# Substitutions in a minibinder against a Fictibacillus DUF4367 protein

Target, a DUF4367 domain-containing protein from Fictibacillus: MPVQFKKLKGEVKTEANTFTLTEVKQAFTDKDMKLTTGEMVSQFKLENVNQAAFNSVSKDQIYIYEFPTADERIRGSKLIEEQTQLIDIAHFPIYLEHKNILVIFMNYLPKTNELENKIRDALKSL

Starting 63-residue binder: QLLPGFDYYAVARELKNGEERRYRIKSKSGKEYLVDAFREDDYVYFYVYTLDGRLVDAREIDV

Backbone model:
Amino acid sequence: MPVQFKKLKGEVKTEANTFTLTEVKQAFTDKDMKLTTGEMVSQFKLENVNQAAFNSVSKDQIYIYEFPTADERIRGSKLIEEQTQLIDIAHFPIYLEHKNILVIFMNYLPKTNELENKIRDALKSL
Amino acid sequence: QLLPGFDYYAVARELKNGEERRYRIKSKSGKEYLVDAFREDDYVYFYVYTLDGRLVDAREIDV
């Protein structure tokens, strides 16, 4: 018997400071971000977390995570940092943390901020 | 973790709107980094640089 969470999340759209992966994807679409489905690198994967990966036309990688709460997002961000331990490469991950949502952006062309700014604007619109 | 002794969330909670701070932090390997922290409205921004100015980490946290 699958666990029924409908009542806990039945008013997600009206509950303050809690957003779904679908709402984040829609916010990206509203900003015309032209993304294709990608695959998460294993070191960025978390267990029991709704998560998804996308690629931009410029081959940037975007990872999105939906946590139950902001406290869980903080714990998840720390765990990903421990799992990846990547600090001396030209293409470091950028963490964008908003409410219960984490977005990690792997900018292949670090001299342009266009996509990073669209992600920032999308998160702020939530 | 690049900077295991640097608590981004504690600093984010401390900063007042418009406040900027710079920290000089030593990693476990003994390398030194500069951390710029800046708050604008409901967000705190962190940028981590090597001493010669190369950006190596960034994050943005709502408060």

The binder's fourth strand pairs with a target strand through backbone hydrogen bonds at the target's Tyr95 and Glu97. Nearby target helices present Arg73, Ile74, Lys78, Glu81, Arg120 and Lys124. All structures and binding changes here come from a computer model, and none is measured.

Each design makes substitutions in the current lead, meaning the best binder so far, and is compared with it.

## Design 1

Do Y9W, K31M and E60I hurt binding?

Prediction: Yes, severely. The model cannot place this binder reliably. In the starting design, helix residue Tyr9 hydrogen-bonds to the target's Glu97, and fourth-strand Glu60 forms a salt bridge with the target's Arg120. Neither replacement keeps the same polar group, but their effects cannot be separated. The binder's Lys31 has no lasting contact.

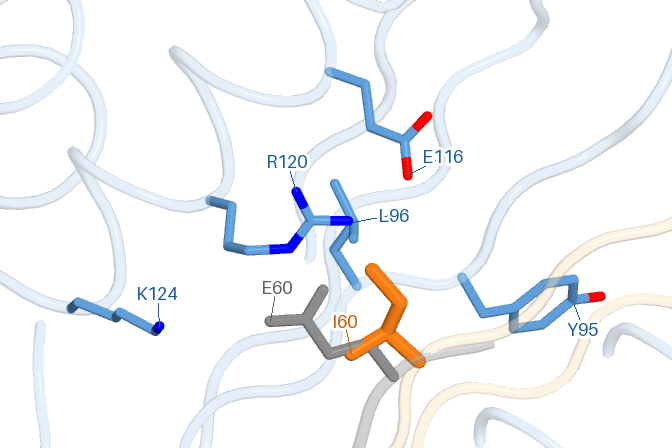
E60I near the target's Tyr95, Leu96 and Arg120, with the old side chain gray, the new one orange and target residues blue. Each close-up shows one of several predicted models, with close polar atoms joined by dashes; some don't hold up in repeat predictions, and the text doesn't count them.

## Design 2

Gain, loss or no change from L2M and E60K?

Prediction: A large loss, with no dependable docking. The binder's Leu2 has no regular contact to lose, so suspicion falls on Lys60, whose positive charge may repel the target's Arg120.

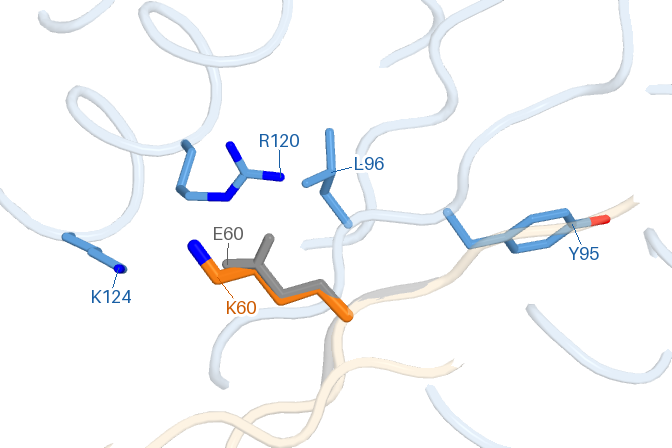
E60K laid onto the earlier pose, near the target's Leu96, Arg120 and Lys124.

## Design 3

Summarise the binding consequence of Y9L, K31R and Y45R.

Prediction: Greatly reduced binding, and an uncertain placement. The binder's Leu9 cannot hydrogen-bond to the target's Glu97. On the third strand, arginine replaces a tyrosine that hydrogen-bonds to the target's Lys124, risking repulsion. Either could contribute.

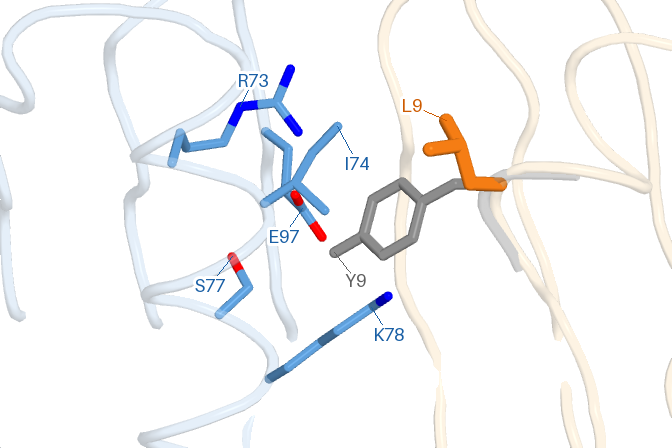
Y9L laid onto the earlier pose, near the target's Ile74, Lys78 and Glu97.

## Design 4

Would L2N, Y43K and D62W tighten or loosen the grip on the target?

Prediction: Loosen it sharply, leaving no convincing complex. Third-strand Tyr43 normally hydrogen-bonds to the target's His98 and rests against its Lys124, an awkward neighbour for another lysine. The binder also gives up Asp62, which pairs with the target's Arg73 and Lys99. No single substitution can be blamed.

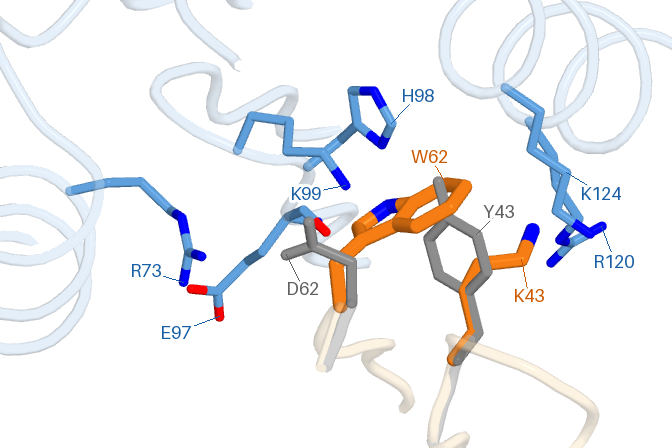
D62W and Y43K laid onto the earlier pose, near the target's Arg73, His98, Lys99 and Lys124.

## Design 5

Explain how R59Q changes binding.

Prediction: It erodes binding badly, and the model settles on no clear arrangement. The binder's Arg59, in the pairing strand, lies against the target's Tyr95 and forms a salt bridge with its Glu81. Glutamine is shorter and neutral, which suggests that charge, reach or both matter here.

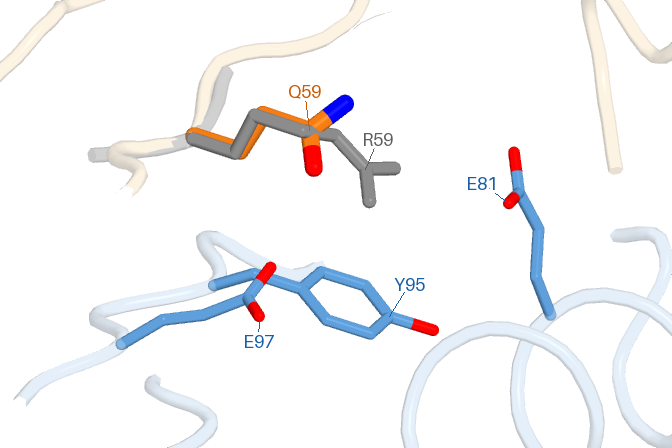
R59Q laid onto the earlier pose, near the target's Glu81, Tyr95 and Glu97.

## Design 6

Do S27N and S29L hurt binding?

Prediction: No, they help. Neither binder position, one in the first strand and one in a loop, holds a contact with the target before or after, so contacts do not explain the gain. This design becomes the current lead.

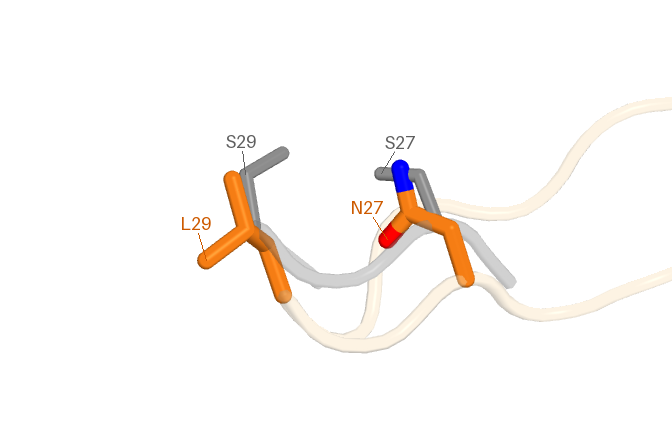
S27N and S29L, with no target residue close enough to be drawn.

## Design 7

Gain, loss or no change from L55M, E60F and D62W?

Prediction: Gain. The binder's Met55 touches the target's Phe92, as leucine does. Phe60 gives up the salt bridge to the target's Arg120, but lies against Leu96, Arg120 and Lys124 and removes a negative charge near Glu116. Trp62 trades salt bridges for contact with the target's Asn17, while still resting on His98 and Lys99. Backbone pairing survives.

Aromatic rings may suit this surface because they can cover both leucine and the hydrocarbon stems of charged residues. The credit is shared, though D62W is evidently tolerable in different company from Design 4. All three substitutions enter the current lead.

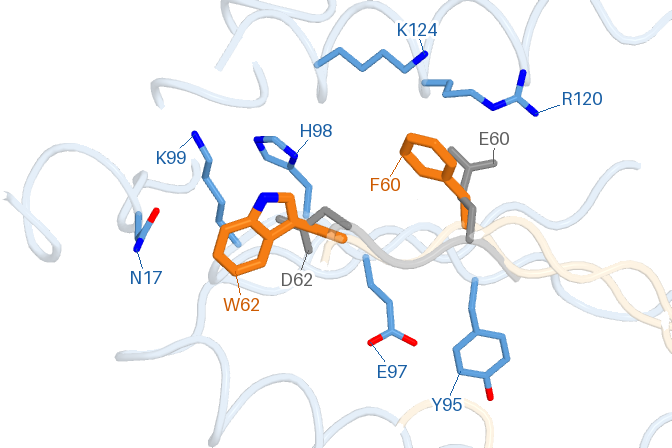
E60F and D62W near the target's Asn17, His98, Lys99, Arg120 and Lys124.

## Design 8

Summarise the binding consequence of W62E.

Prediction: Reduced binding. The binder's Glu62 gains a salt bridge to the target's Lys99 and a hydrogen bond to its backbone, but loses tryptophan's packing on Asn17 and Lys99. The binder's Tyr45 also leaves the target's Arg120. A broad ring seems worth more here than an exposed charge pair, and Trp62 stays.

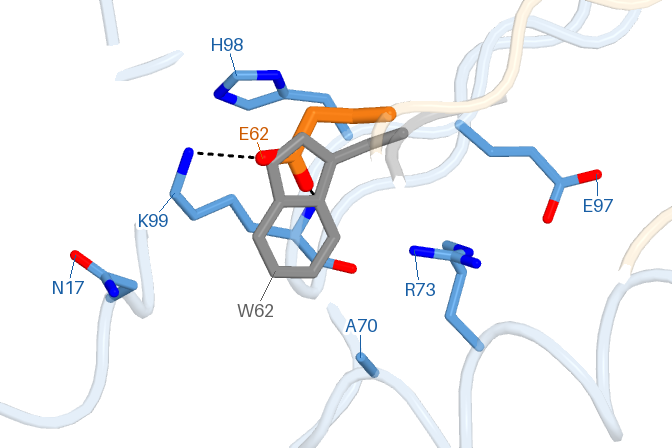
W62E near the target's Asn17, Arg73, His98 and Lys99.

## Design 9

Would Y43N and D57A tighten or loosen the grip?

Prediction: Loosen it. The binder's short Asn43 loses the target's His98 and only grazes Lys124, and the binder's Tyr45 loses both Arg120 and Lys124. Fourth-strand Ala57 settles against the target's Pro93, and new hydrogen bonds form to Pro93 and Ser77. The losses around the third strand apparently outweigh these gains.

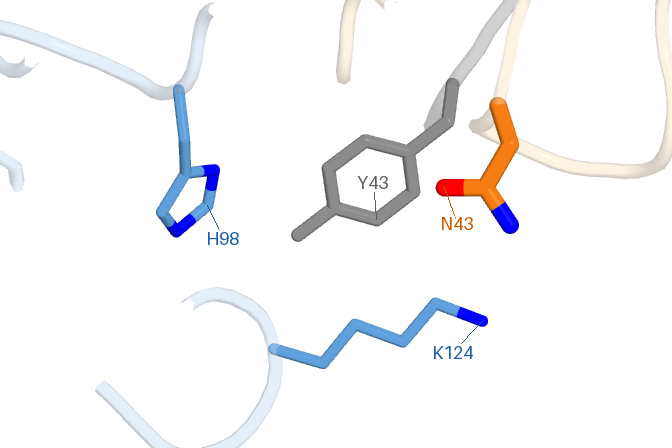
Y43N near the target's His98 and Lys124.

## Design 10

Explain how Y33F and D42E change binding.

Prediction: They leave binding about as it is. Both are conservative, and neither binder position, in the second strand or a loop, engages the target persistently. They are not carried forward.

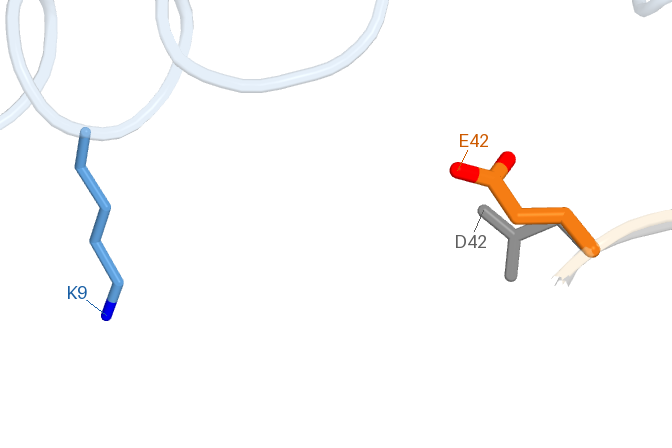
D42E near the target's Lys9.

## Design 11

Do I61Y and W62Q hurt binding?

Prediction: Yes, greatly, and no trustworthy complex emerges. In the current lead, Ile61 rests on the target's Glu97 and Trp62 covers Asn17, His98 and Lys99. Tyrosine may crowd the end of the pairing strand while glutamine covers less surface, but neither effect is isolated.

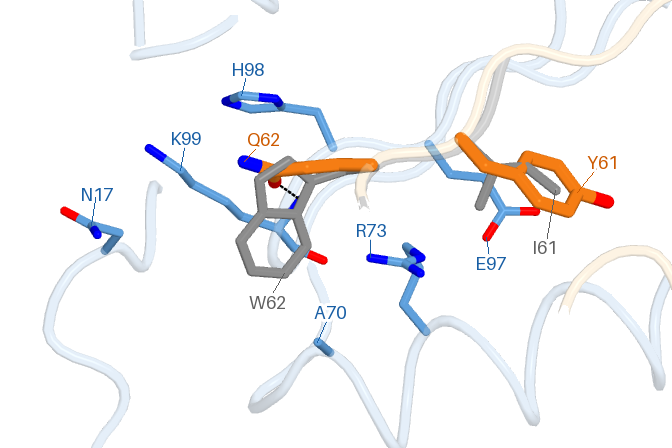
W62Q and I61Y near the target's Asn17, Glu97, His98 and Lys99.

## Design 12

Gain, loss or no change from Y9F, Y45I and R54V?

Prediction: A large loss. The binder's Phe9 still touches the target's Ile74 and Glu97, but lacks the hydroxyl that bonds to Glu97 and no longer meets Lys78. Ile45 loses the hydrogen bond to the target's Lys124 and hardly reaches Arg120, while loop residue 54 loses a faint contact with the target's Ile89. Both tyrosine substitutions are plausible causes.

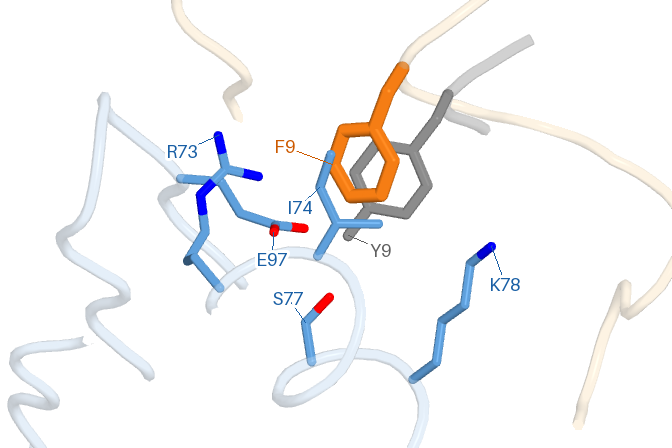
Y9F near the target's Ile74, Lys78 and Glu97.

## Design 13

Summarise the binding consequence of D42R, R54Y and V56I.

Prediction: Much reduced binding. Directly, only marginal contacts with the target's Ile89 and Phe92 disappear, which explains little. However, the binder's Ala58 loses its backbone hydrogen bond to the target's Tyr95, and the binder's Gln1 leaves Glu81. The substitutions may disturb the strand pairing indirectly.

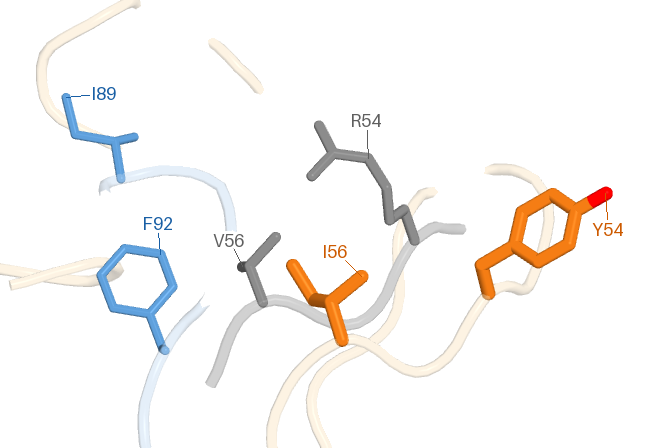
V56I and R54Y near the target's Ile89 and Phe92.

## Design 14

Would Y43D and I61L tighten or loosen the grip?

Prediction: Loosen it considerably. The binder's Asp43 forms a salt bridge with the target's Lys124 but abandons His98, and the binder's Tyr45 loses its hydrogen bond to Lys124. Leu61 touches the target's Glu97 much as isoleucine does. Losing the tyrosine is the more visible cause, although leucine's weaker preference for strands could also count.

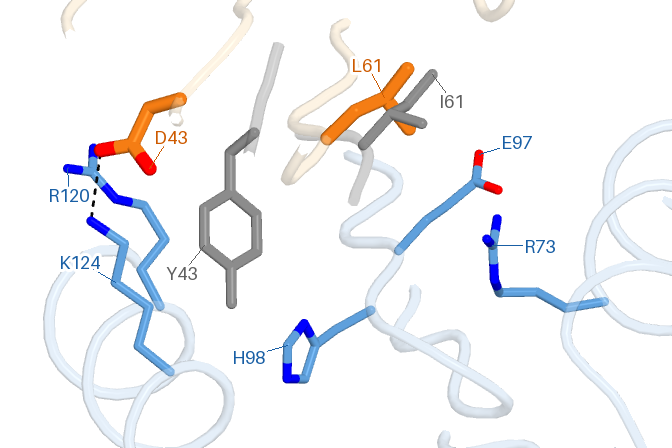
Y43D and I61L near the target's Glu97, His98 and Lys124.

## Design 15

Explain how A58Y, I61R and W62A change binding.

Prediction: They erode it drastically, and the binder's position becomes uncertain. All three lie in the pairing strand. Ala58 sits against the target's Ile94, where tyrosine may not fit, and alanine at 62 removes the ring covering the target's His98 and Lys99. Arg61 could in principle pair with the target's Glu97, but the combination hides any individual effect.

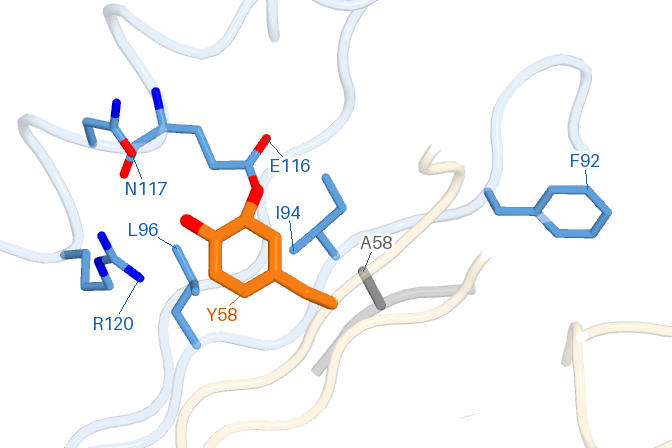
A58Y near the target's Phe92, Ile94 and Leu96.

## Design 16

Do Q1H and F60V hurt binding?

Prediction: Yes, heavily. The binder's terminal His1 adds a hydrogen bond to the target's Glu81. Val60 keeps the backbone pairing and touches the target's Leu96 and Arg120, but falls short of Lys124, which also loses its bond to the binder's Tyr45. The smaller side chain at 60 is the likelier cause, though it is not tested alone.

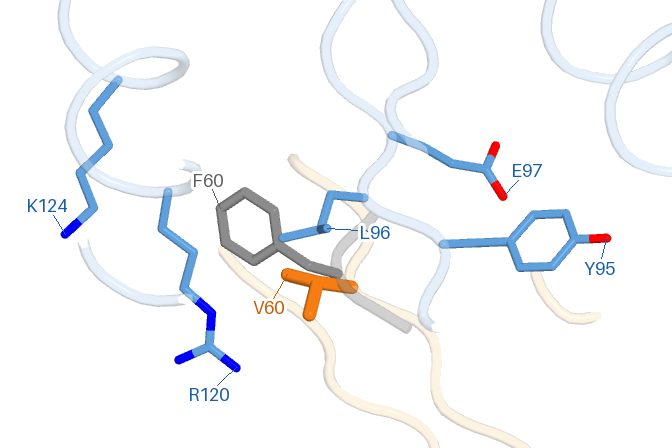
F60V near the target's Leu96, Arg120 and Lys124.

## Design 17

Gain, loss or no change from Y9I?

Prediction: A large loss. The binder's Ile9 keeps only the target's Ile74, losing Lys78 and Glu97. This isolates the position's importance. Together with the designs carrying tryptophan, leucine or phenylalanine here, it suggests that the site needs tyrosine's combination of ring and hydroxyl.

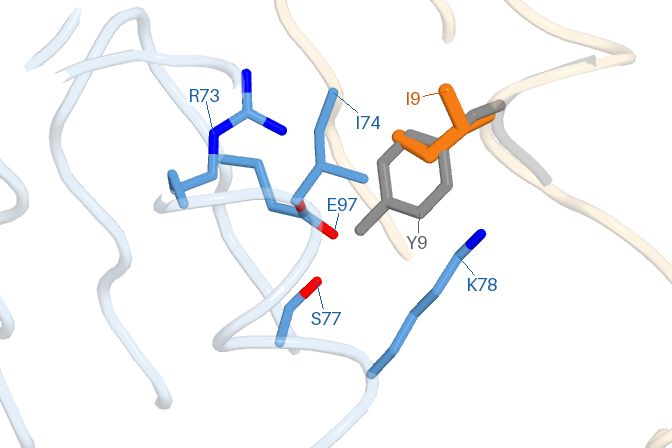
Y9I near the target's Ile74, Lys78 and Glu97.

## Design 18

Summarise the binding consequence of D57M.

Prediction: Enhanced binding. The binder's Asp57 only brushes the target's Phe92 and Pro93, whereas Met57 lies against Pro93 and Tyr95. The binder's Ala58 gains contact with Phe92 and a backbone hydrogen bond to Pro93, and Arg59 bonds to the target's Ser77.

A flexible, nonpolar side chain probably suits this patch better than an acid near the target's Glu81. Those hydrogen bonds also appear with Ala57 in Design 9, where Y43N may mask a benefit. Met57 joins the current lead.

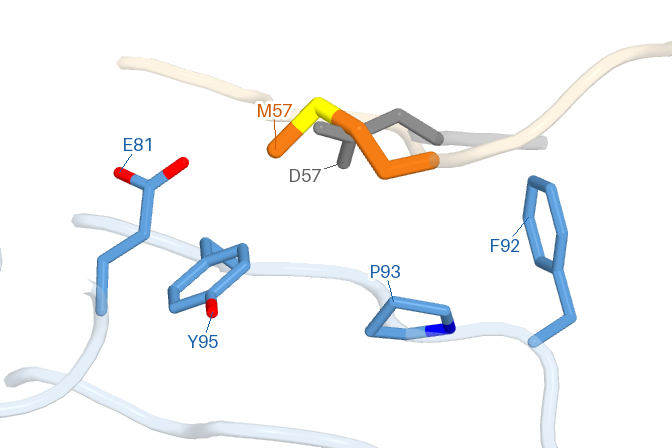
D57M near the target's Glu81, Phe92, Pro93 and Tyr95.

## Design 19

Would R59I tighten or loosen the grip?

Prediction: Loosen it greatly. The binder's Ile59 still touches the target's Tyr95, but loses arginine's salt bridges to Glu81 and Glu97 and its hydrogen bond to Ser77. As with glutamine, a shorter, neutral side chain seems unable to serve this acidic patch. Arg59 stays.

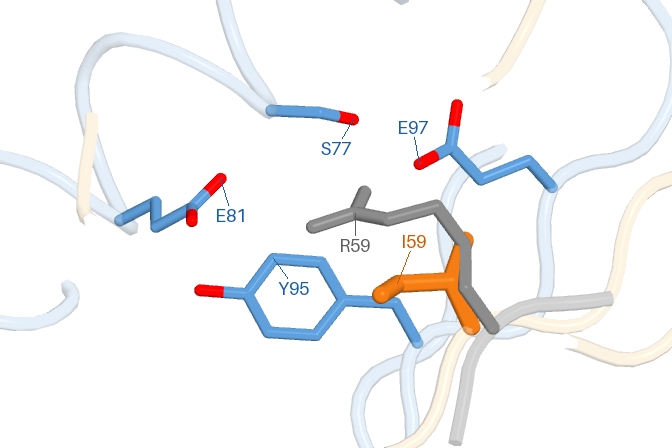
R59I near the target's Ser77, Glu81, Tyr95 and Glu97.

## The best design and what the target wants

Design 18 is the best overall, carrying S27N, S29L, L55M, D57M, E60F and D62W. Its predicted binding is far better than the starting binder's, and its interface is modelled with confidence.

Final sequence: QLLPGFDYYAVARELKNGEERRYRIKNKLGKEYLVDAFREDDYVYFYVYTLDGRMVMARFIWV

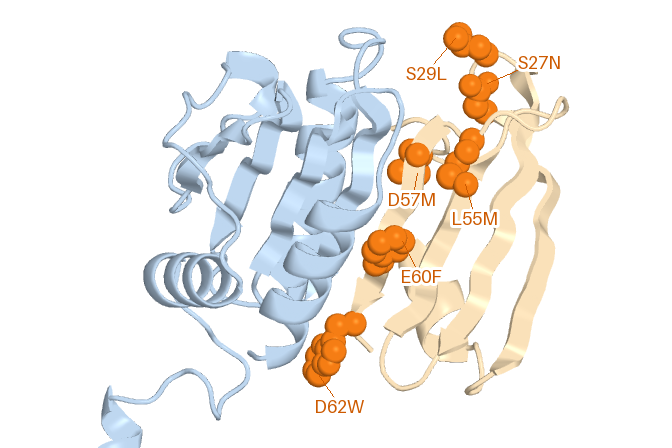
The whole final complex, with the target pale blue, the binder pale orange and side chains that differ from the start as orange spheres.

The predictions favor a binder strand whose backbone, from positions 58 to 62, pairs with the target's Pro93, Tyr95 and Glu97. The clearest side-chain needs are Arg59, reaching the target's Ser77, Glu81 and Glu97, and Tyr9, spanning Ile74, Lys78 and Glu97.

Around these, the predictions favor nonpolar coverage: Met57 on the target's Pro93 and Tyr95, and Trp62 on His98 and Lys99. Phe60 has support only from combined substitutions, and in the final model it rests on the target's Ile94, Leu96 and Glu116. Similarly indirect evidence favors keeping the binder's small Ala58, branched Ile61, and Tyr43 and Tyr45, which face the target's His98, Arg120 and Lys124.

The predictions argue against neutralising binder position 59, replacing Tyr9 with a purely nonpolar residue, shrinking the aromatic side chains or, less certainly, adding positive charge beside the target's Arg120 and Lys124. Trading a ring for a salt bridge also looks unpromising, since the designs with Asp43 or Glu62 form one and are still predicted to bind more weakly.